# Lecture Notes: Designing an Antibody Fv Against a Prefoldin Subunit

## The target and the starting design

The target is prefoldin subunit alpha from Desulfurococcaceae, a family of archaea; prefoldin is a chaperone that helps other proteins fold. The binder is an antibody Fv, made of a VH and a VL domain. Every structure and every binding outcome below was computed, and no laboratory affinity measurement supports any of them.

Target sequence: MSKESGEERRVVTVEELIARATQLREYLNLLNSQIESLTLQASELQLVINTLNSLPETSSSNLMVLDRFNTVFIPININENWLNHVIVNIGGSYYIKTNRDKAVELINKRLDSVKRVLDELVKRYQIVLNEYNAIQRVLSAVYAKIMEEKKETSVDTSTAG

Starting design: VH: EVQLVESGGGLVKPGGSLKLSCAASGFFMDVYHMSWVRQSPEKRLEWVATIKPDGGKTYYPDSVKGRFTISRDNAKNTLYLQMSSLRSDDTAIYYCTRRENPASPADYWGQGTILTVSS VL: DIVVTQSPKFMSTSAGDRVSITCKARQDYFFFVNWYQQKPGQSPKLLIYRTSYRYTGVPDRFTGSGSGTDFTLTISSVQSEDVADYFCQQTFKGRLTFGAGTKLELK

Structure prediction before any mutation:
């Protein structure tokens, strides 16, 4: 790498480009995992909202699932008093008792926050991907030129040898 | 210029097998999620497989699970779909698609290859 | 699997009209939608992603909107080149689910 006067420009080696591309690919993999995790989070919050809006407002018999794979159900009764007795986690070990409409509002705000983080990660992903693709175009061109030169050199070496 | 070119379609009898290929050019496949999507004669689009960039995880709908296998060879920039136990309702145009990340849509589609399953 | 309901199935309109196509996802899993355009004899092309972002080269007359499980593609002034099939789609846990499609024609 050399340093130029005026507007600084870096001269990079093929090895440095390969190393950078490797770093960017690993970062893209990390971003992929983070995007996937937040997408799952958003889905769970949406499910809560949908469930709260779908539960009977009058007394009714229902089935409650004990696990997330719907393996075991137990019968339960839901009475209309639940509309005013929803317990929502608001951070850490803190909970509030509130009504259904306020609970939905709180969960929607949390969902909006998750969506904003997702948007930022997707934007970051695109920036990193653009750099990766730019480096790969350069490497592909260098490889093509090296292979052309090796083909010519191999013929010269063969005749010399 | 991004291109996806599918090949390997044809006429197959029920119960038969076929392997589709998708050659990618203009980009390096190794950082993209790749998917197969089919379109029935009635023009309905149905997703049939997704594979992560490193090939470590694959996803299928119930309609093809156990019969179709998606795979990739990043060194050859090529995506594959191995299909077995084919049925008449597998008749469709099969498209190769590219996706940038888990939240991304299919931003590029190939022209498709036609599979016909008929007795 | 996840079902996405798209309406209308068919739309006949005049050039310059404002049209809307709706996409309703199953409530359990849906919070983003993508929209694709497929002109006769062509492969689908991406129009709108993540509900409201236009893909590169998509004219301003195409807008996407929605919240919850209800999403809309709007064409503010239909042109002759907009004659196509339109599909909504969502992605969840690596799965892609498409609506049944809407065929847009000009009178």
């Amino acid at each position: 790498m050399s340093k130029e006067s005026g507007e600084e420009r870096r001269v990079v080696t093929v090895e440095e480009l390969i190393a950078r591309a490797t770093q960017l690919r690993e970062y893209l993999n990390l971003l992929n995992s983070q995007i996937e995790s937040l997408t799952l989070q958003a889905s769970e919050l949406q499910l809560v909202i949908n469930t709260l809006n779908s539960l009977p407002e009058t007394s009714s018999s229902n089935l409650m699932v004990l696990d997330r794979f719907n393996t075991v159900f137990i019968p339960i009764n839901i009475n209309e008093n639940w509309l005013n007795h929803v317990i929502v986690n608001i951070g850490g070990s803190y909970y509030i008792k509130t009504n259904r409409d306020k609970a939905v509002e709180l969960i929607n705000k949390r969902l909006d926050s998750v969506k904003r983080v997702l948007d930022e990660l997707v934007k970051r992903y695109q920036i990193v991907l653009n750099e990766y693709n730019a480096i790969q175009r350069v490497l592909s061109a260098v490889y093509a030129k090296i292979m052309e030169e090796k083909k010519e050199t191999s013929v010269d070496t063969s005749t010399a040898g | 210029e991004v291109q996806l070119v599918e090949s390997g379609g044809g006429l197959v009898k029920p119960g038969g097998s076929l392997k589709l290929s998708c050659a990618a050019s203009g980009f390096f496949m190794d950082v993209y999620h790749m998917s197969w999507v089919r379109q029935s004669p009635e023009k309905r689009l149905e997703w049939v497989a997704t594979i992560k960039p490193d090939g470590g995880k694959t996803y299928y709908p119930d309609s093809v699970k156990g019969r179709f296998t998606i795979s990739r060879d990043n060194a050859k920039n090529t995506l594959y779909l191995q299909m077995s136990s084919l049925r008449s309702d597998d008749t469709a145009i099969y498209y190769c698609t590219r996706r940038e990340n888990p939240a991304s849509p299919a931003d590029y589609w190939g022209q498709g290859t036609i599979l016909t399953v008929s007795s | 699997d996840i079902v996405v309901t798209q309406s209308p199935k068919f739309m006949s309109t005049s050039a310059g009209d404002r049209v809307s196509i709706t996409c309703k996802a199953r409530q359990d899993y849906f919070f983003f939608v993508n929209w694709y355009q497929q002109k006769p004899g062509q492969s689908p092309k991406l129009l709108i992603y993540r509900t409201s972002y236009r893909y590169t080269g998509v004219p301003d007359r195409f807008t996407g909107s929605g919240s919850g499980t209800d999403f809309t593609l709007t064409i503010s002034s239909v042109q002759s080149e907009d004659v196509a099939d339109y599909f909504c789609q969502q992605t969840f846990k690596g799965r892609l689910t498409f609506g049944a499609g809407t065929k847009l024609e000009l009178k």

Residues are numbered sequentially along each chain, not by an antibody scheme.

In the starting model, the Fv sat on helical parts of the target, across two stretches of its sequence: R25 to Q46 and L111 to Q136. In CDR-H1, VH D30 formed a salt bridge with target R25 and a hydrogen bond to Y132, while VH V31 lay against R25, L28 and Y132. In CDR-H2, VH K52 paired with target E36. CDR-H3 reached I35, Y125 and L129. On the light side, VL F31 covered T39, A42 and K115, VL R50 formed a salt bridge with D119, and VL F92 met L40 and S43.

Each trial mutated the best design so far, called the baseline.

## 1. Trial 1: VH F28N and D30N

Both mutations fell in CDR-H1. VH F28 packed against target Q136 and S140; VH D30 held R25 through a salt bridge and Y132 through a hydrogen bond.

The pair was predicted to be deleterious, so the baseline stayed as it was. N28 hydrogen-bonded to Q136, and N30 kept the bond to Y132 but lost the salt bridge. A backbone hydrogen bond from VL Q27 to target N50 also disappeared. The lost charge pairing with R25 probably contributed, though F28N was not tested separately.

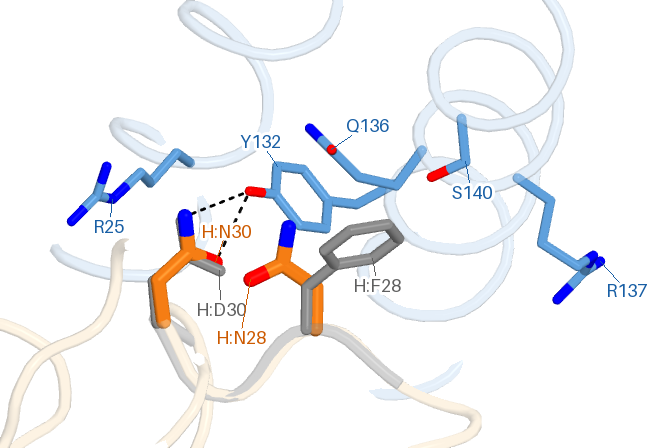
Close-up of VH F28N and D30N, with the old side chains gray, the new ones orange and target residues, including R25, Y132 and Q136, blue. In every panel, a dashed line is a polar contact in that particular model; the discussion ignores those that don't recur across predictions.

## 2. Trial 2: VH D30M and V31M, VL Y29L

Here D30 was mutated again, together with its neighbor VH V31, which packed on target R25, L28 and Y132 and made a backbone hydrogen bond to Y125. VL Y29, in CDR-L1, only grazed S43.

Predicted affinity decreased strongly, and the baseline was kept. The model of this variant was too uncertain for its new contacts to be read. One plausible factor is that methionine carries no charge to pair with R25, but three mutations came together and none can be singled out.

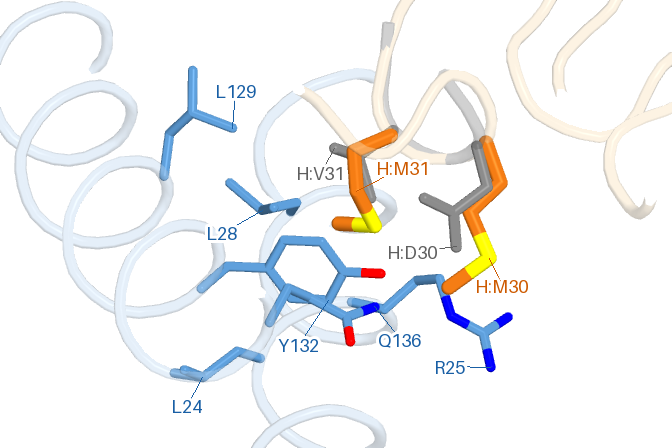
Close-up of VH D30M and V31M, laid onto the earlier design's pose, with target residues including R25, L28 and Y132.

## 3. Trial 3: VH H33F and N101H

VH H33, in CDR-H1, made only slight contact with target N32. VH N101, in CDR-H3, packed on I35 and Y125.

This pair was predicted to be beneficial, and both mutations were carried forward into a new baseline. F33 now packed on N32, and H101 reached V122 as well as I35 and Y125. The backbone hydrogen bond from VH V31 to Y125 was lost. Larger aromatic side chains filling more of the interface would account for the gain, but the two contributions were not separated.

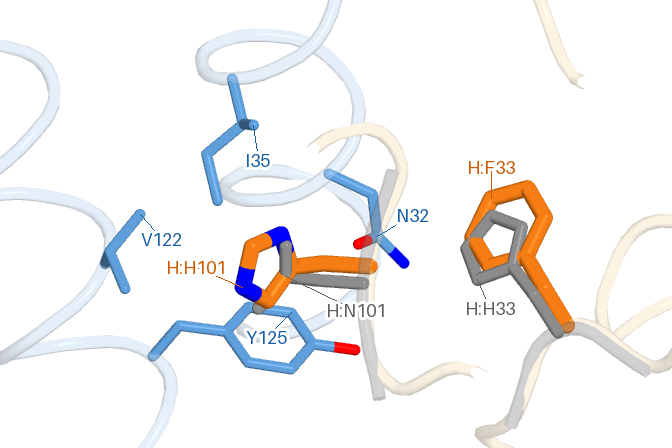
Close-up of VH H33F and N101H, with target residues N32, I35, V122 and Y125.

## 4. Trial 4: VH V31E, VL F31L

In the new baseline, VH V31 lay against target L28, L129 and Y132. VL F31, in CDR-L1, packed on A42 and K115.

The outcome was predicted to be strongly deleterious, leaving the baseline unchanged. E31 gained a salt bridge with R25 and touched L28 and Y132, but no longer L129. L31 kept both of the phenylalanine's contacts. A likely reason is that a larger, charged side chain suits this partly greasy spot poorly, even with an arginine nearby.

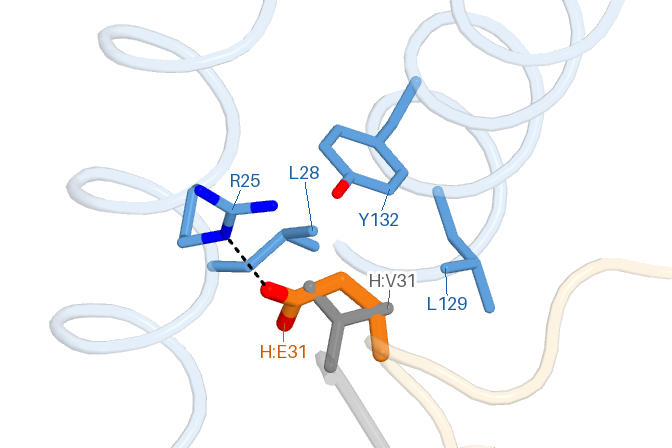
Close-up of VH V31E, with target residues R25, L28, L129 and Y132.

## 5. Trial 5: VL Y29G, F31S and F32I

All three mutations trimmed CDR-L1. VL Y29 made a backbone hydrogen bond to target S43, F31 packed on A42 and K115, and F32 packed on L118.

Together they were predicted to be about neutral, and the baseline was not replaced. G29 came only loosely near S43 and Q46, S31 hydrogen-bonded to Q46, and I32 had no lasting target contact. Meanwhile VL F30 moved onto A42 and L118, and VL F92 left L40. The new F30 packing may have offset what the other aromatics gave up.

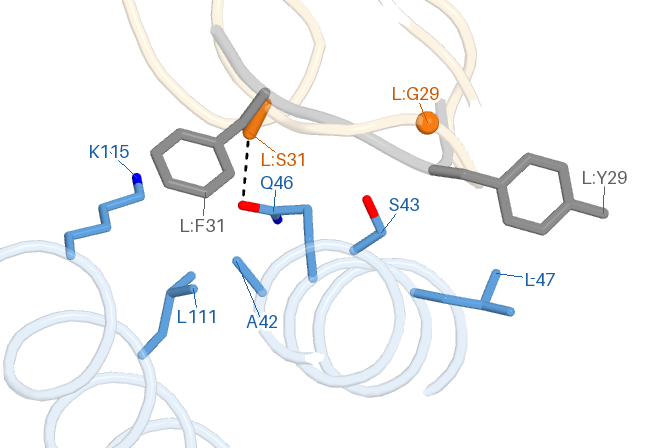
Close-up of VL Y29G and F31S, with target residues including A42, S43, Q46 and K115.

## 6. Trial 6: VH D30S, VL F30A

VH D30 still paired with target R25 and touched Y132, both by hydrogen bond and by packing. VL F30 had no lasting contact in this baseline.

The double mutation was predicted to be deleterious and was not adopted. S30 kept a hydrogen bond to R25 but lost the salt bridge and Y132; A30 made no steady contact either. The missing negative charge at VH 30 is the likelier cause, although F30A was never tested alone.

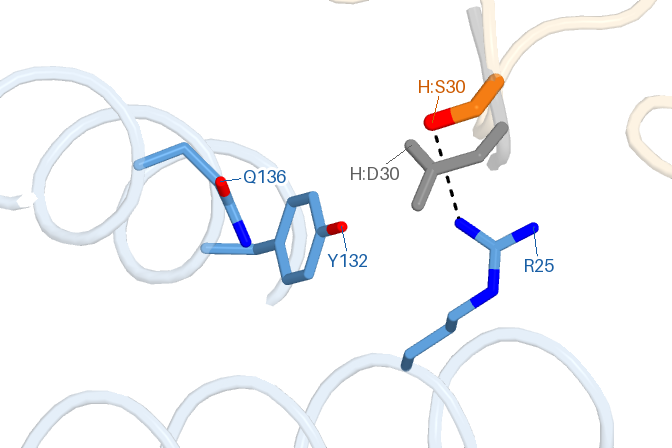
Close-up of VH D30S, with target residues R25, Y132 and Q136.

## 7. Trial 7: VH F28P, K52R and E100Q, VL K93L

Four mutations spanned four loops. VH F28 packed on target Q136 and R137, while VH K52 had no steady partner in this baseline. VH E100 made a backbone hydrogen bond to Y125 and packed on L129; VL K93, in CDR-L3, packed on L40.

The set was predicted to be beneficial, and all four became part of the baseline. P28 touched Y132, N133 and Q136, and R52 formed a salt bridge with E36. Q100 kept the same contacts as E100. L93 packed on E36, T39 and L40, and VL F92 gained T39. The new charge pair at E36 plausibly helped, but its share is unknown.

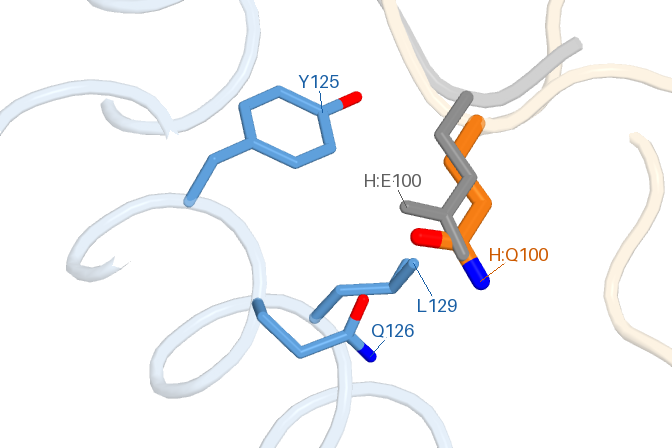
Close-up of VH E100Q, with target residues Y125, Q126 and L129.

## 8. Trial 8: VH Q100P, VL Y29R

VH Q100 made its backbone hydrogen bond to target Y125 and packed on L129. VL Y29 brushed S43.

Predicted affinity stayed about the same, so neither mutation was kept. P100 retained both contacts, and R29 still only skimmed S43. With the contacts intact, a neutral result is unsurprising.

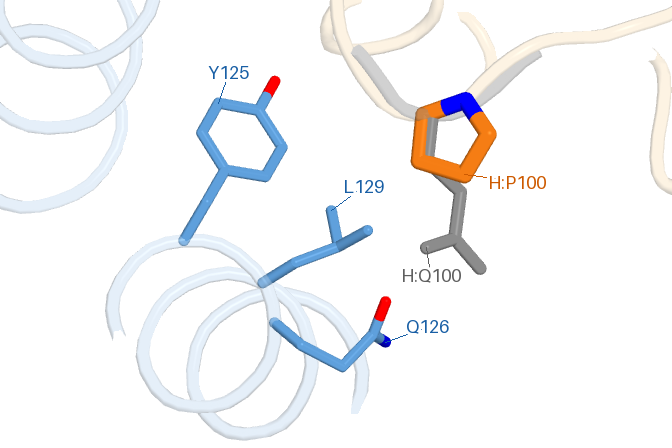
Close-up of VH Q100P, with target residues Y125, Q126 and L129.

## 9. Trial 9: VH V31R and D54L

VH V31 packed on target R25, L28 and Y132. VH D54, in CDR-H2, had no steady contact.

The pair was predicted to be strongly deleterious, and the baseline held. R31 stayed near R25 and Y132 and hydrogen-bonded to N29, but it left L28. Nearby, VH D30 lost its hydrogen bond to Y132 and VH F33 its packing on N32. Placing a bulky positive charge beside R25 probably disturbed this region; L54 touched nothing, though its effect was not isolated.

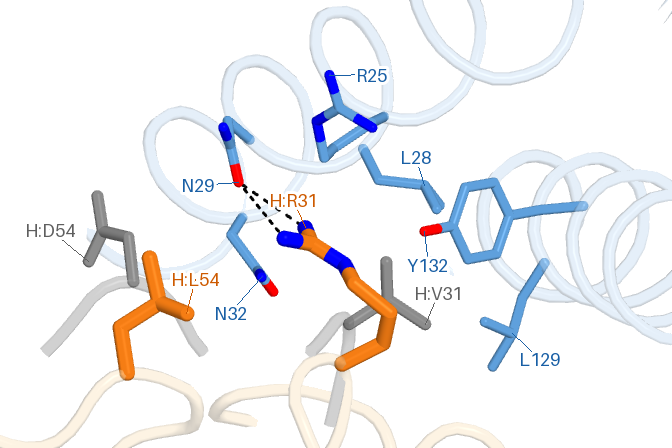
Close-up of VH V31R and D54L, with target residues including R25, L28, N29 and Y132.

## 10. Trial 10: VH A103L, VL F92G

VH A103, in CDR-H3, came only slightly near target I35. VL F92 packed on T39 and S43.

Together the mutations were predicted to be neutral, and neither was carried forward. L103 packed on I35 and T39, whereas G92 had no lasting contact. A gain from the larger apolar leucine may have been canceled by the loss of the phenylalanine, but this trial cannot show it.

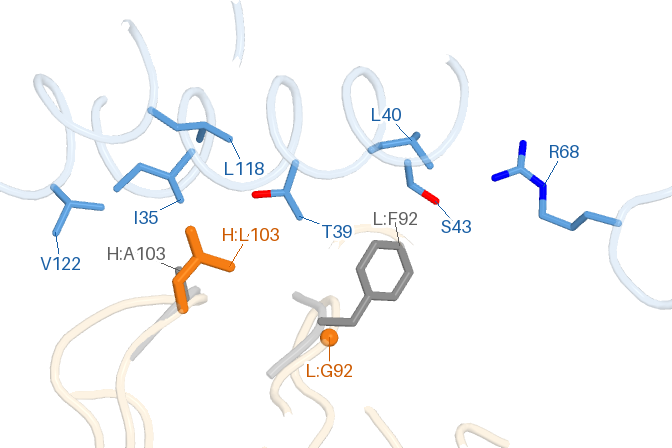
Close-up of VH A103L and VL F92G, with target residues including I35, T39 and S43.

## 11. Trial 11: VH Q100P and P102K, VL Y29I

Proline returned at VH 100, where Q100 met target Y125 and L129. VH P102 packed on N32, I35 and E36, and VL Y29 lightly touched S43.

The change was predicted to be about neutral, and the baseline remained. P100 kept its contacts, K102 packed only on E36, and I29 had no steady partner. VH H101 lost I35 and VL L93 lost E36. In return, VL Q27 and the backbone of VL D28 hydrogen-bonded to Q46, and VL F30 packed on L111. These gains and losses may have balanced out.

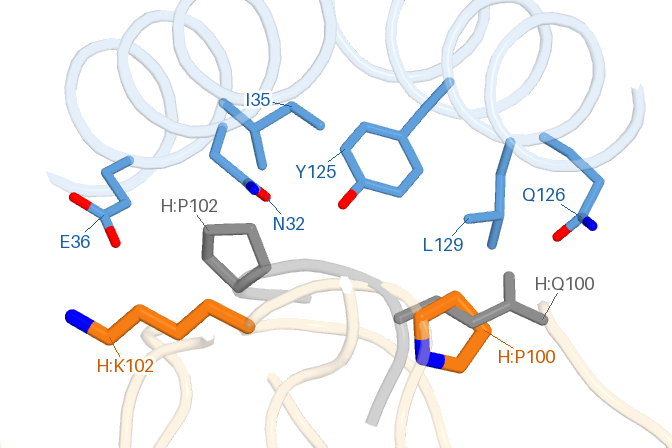
Close-up of VH Q100P and P102K, with target residues including N32, I35, E36 and Y125.

## 12. Trial 12: VH P28F, D30E and R52K

VH P28 packed on target Y132, N133 and Q136. D30 held R25 and Y132, and R52 formed a salt bridge with E36.

This combination was predicted to be neutral, and the baseline did not change. F28 packed only on Q136. E30 kept the salt bridge and the bond to Y132 and added one to Q136, while K52 still paired with E36. Both key charges were preserved, which fits the outcome.

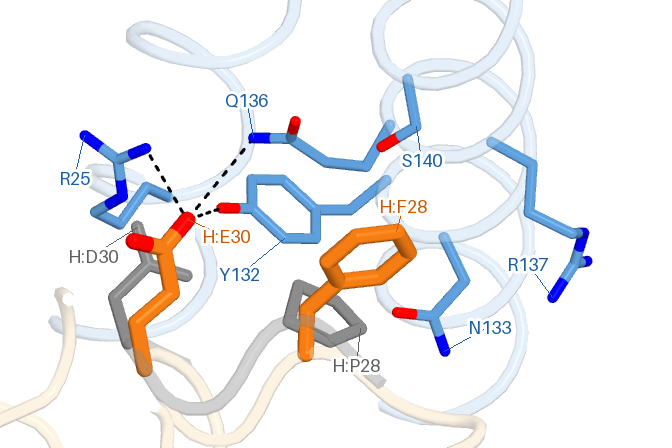
Close-up of VH P28F and D30E, with target residues including R25, Y132, N133 and Q136.

## 13. Trial 13: VH F33N and Q100L, VL F31I

VH F33 packed on target N32, Q100 met Y125 and L129, and VL F31 packed on A42, K115 and L118.

Predicted affinity decreased strongly, so the mutations were dropped. N33 replaced packing with a hydrogen bond to N32, and VH Y32 lost its own bond to N133. L100 kept its contacts and added packing on Y125; I31 lost only L118. Losing the large aromatic ring at VH 33 is a plausible main cause, but not an isolated one.

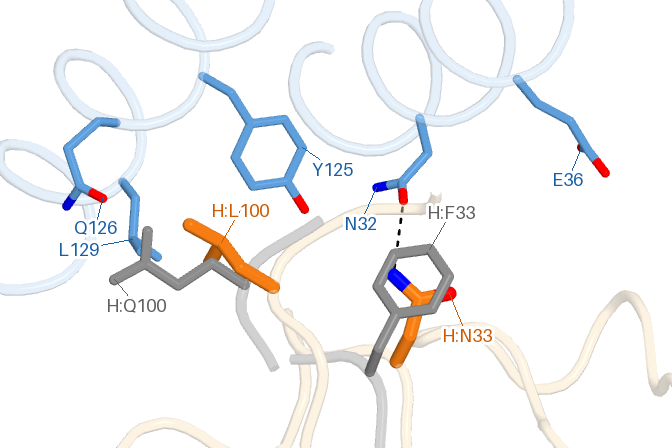
Close-up of VH F33N and Q100L, with target residues including N32, Y125 and L129.

## 14. Trial 14: VH A103L, VL Y29V and T51A

VH A103 was again only slightly near target I35, VL Y29 grazed S43, and VL T51, in CDR-L2, had no steady contact.

The trio was predicted to be beneficial, and all three mutations entered the baseline. L103 packed on I35 and T39; V29 and A51 had no lasting contacts. The backbone of VL D28 hydrogen-bonded to Q46, VL F30 gained L111, and VL L93 exchanged E36 and L40 for S43. Added apolar packing by L103 is a reasonable explanation, though the light-chain mutations may have contributed.

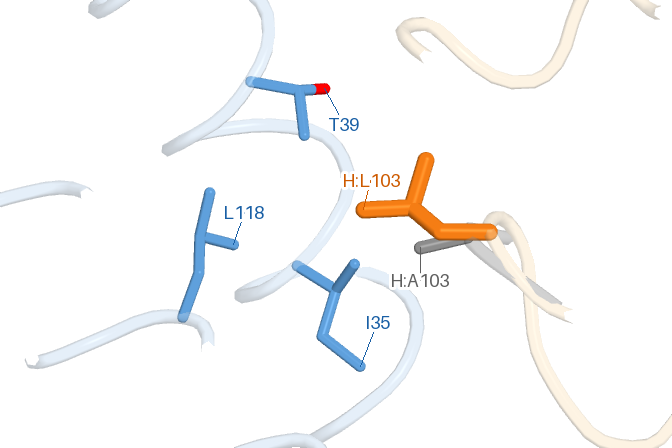
Close-up of VH A103L, with target residues I35, T39 and L118.

## 15. Trial 15: VL F30E, F92H and G94H

VL F30 now packed on target A42, L111, K115 and L118. VL F92 packed on T39, and G94 had no steady contact.

The three mutations were predicted to be deleterious and were not adopted. E30 kept only K115. H92 hydrogen-bonded to S43, H94 both bonded to and packed on E36, and L93 exchanged S43 for E36. The backbone bond from D28 to Q46 was lost. A charged glutamate probably fits poorly among A42, L111 and L118, but the other mutations may also have mattered.

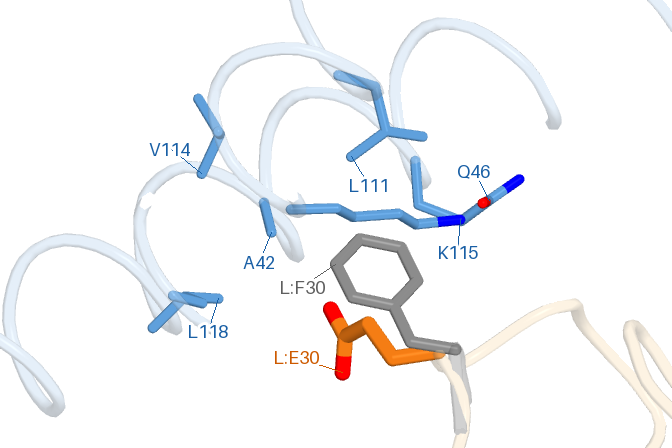
Close-up of VL F30E, with target residues including A42, L111, K115 and L118.

## The final design

The best design was the one from Trial 14. Relative to the start, it carried F28P, H33F, K52R, E100Q, N101H and A103L in VH, and Y29V, T51A and K93L in VL. Its predicted affinity was much higher than that of the starting design.

Final design: VH: EVQLVESGGGLVKPGGSLKLSCAASGFPMDVYFMSWVRQSPEKRLEWVATIRPDGGKTYYPDSVKGRFTISRDNAKNTLYLQMSSLRSDDTAIYYCTRRQHPLSPADYWGQGTILTVSS VL: DIVVTQSPKFMSTSAGDRVSITCKARQDVFFFVNWYQQKPGQSPKLLIYRASYRYTGVPDRFTGSGSGTDFTLTISSVQSEDVADYFCQQTFLGRLTFGAGTKLELK

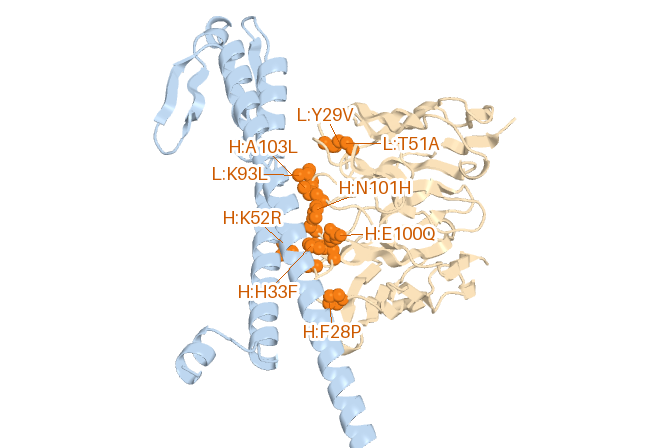
The whole final complex, with the target pale blue, the binder pale orange and the side chains that differ from the start shown as orange spheres.

## What this target wants from a binder

The predictions favored a negative charge at VH 30, facing target R25. Asparagine, methionine and serine all appeared in deleterious trials, while glutamate appeared in a neutral one. At VH 31 they favored small, uncharged valine: methionine, glutamate and arginine each came with a strong predicted loss, always alongside another mutation. Phenylalanine was favored at VH 33, against N32, and a positive charge at VH 52, where arginine or lysine could pair with E36.

In CDR-H3, leucine at VH 103 suited I35 and T39, although its benefit was never isolated. The side chain at VH 100 seemed less critical, since its backbone bond to Y125 survived every substitution. In the light chain, phenylalanine at VL 30 suited the apolar patch of A42, L111 and L118, and VL 29 looked tolerant. VL R50 paired with D119 but was never varied, so its importance remains untested.

What the predictions advise against is removing the charge at VH 30, placing bulk or charge at VH 31, and putting an acid at VL 30. A new hydrogen bond or salt bridge did not by itself bring a predicted gain, as V31E showed: the side chain also has to suit its surroundings.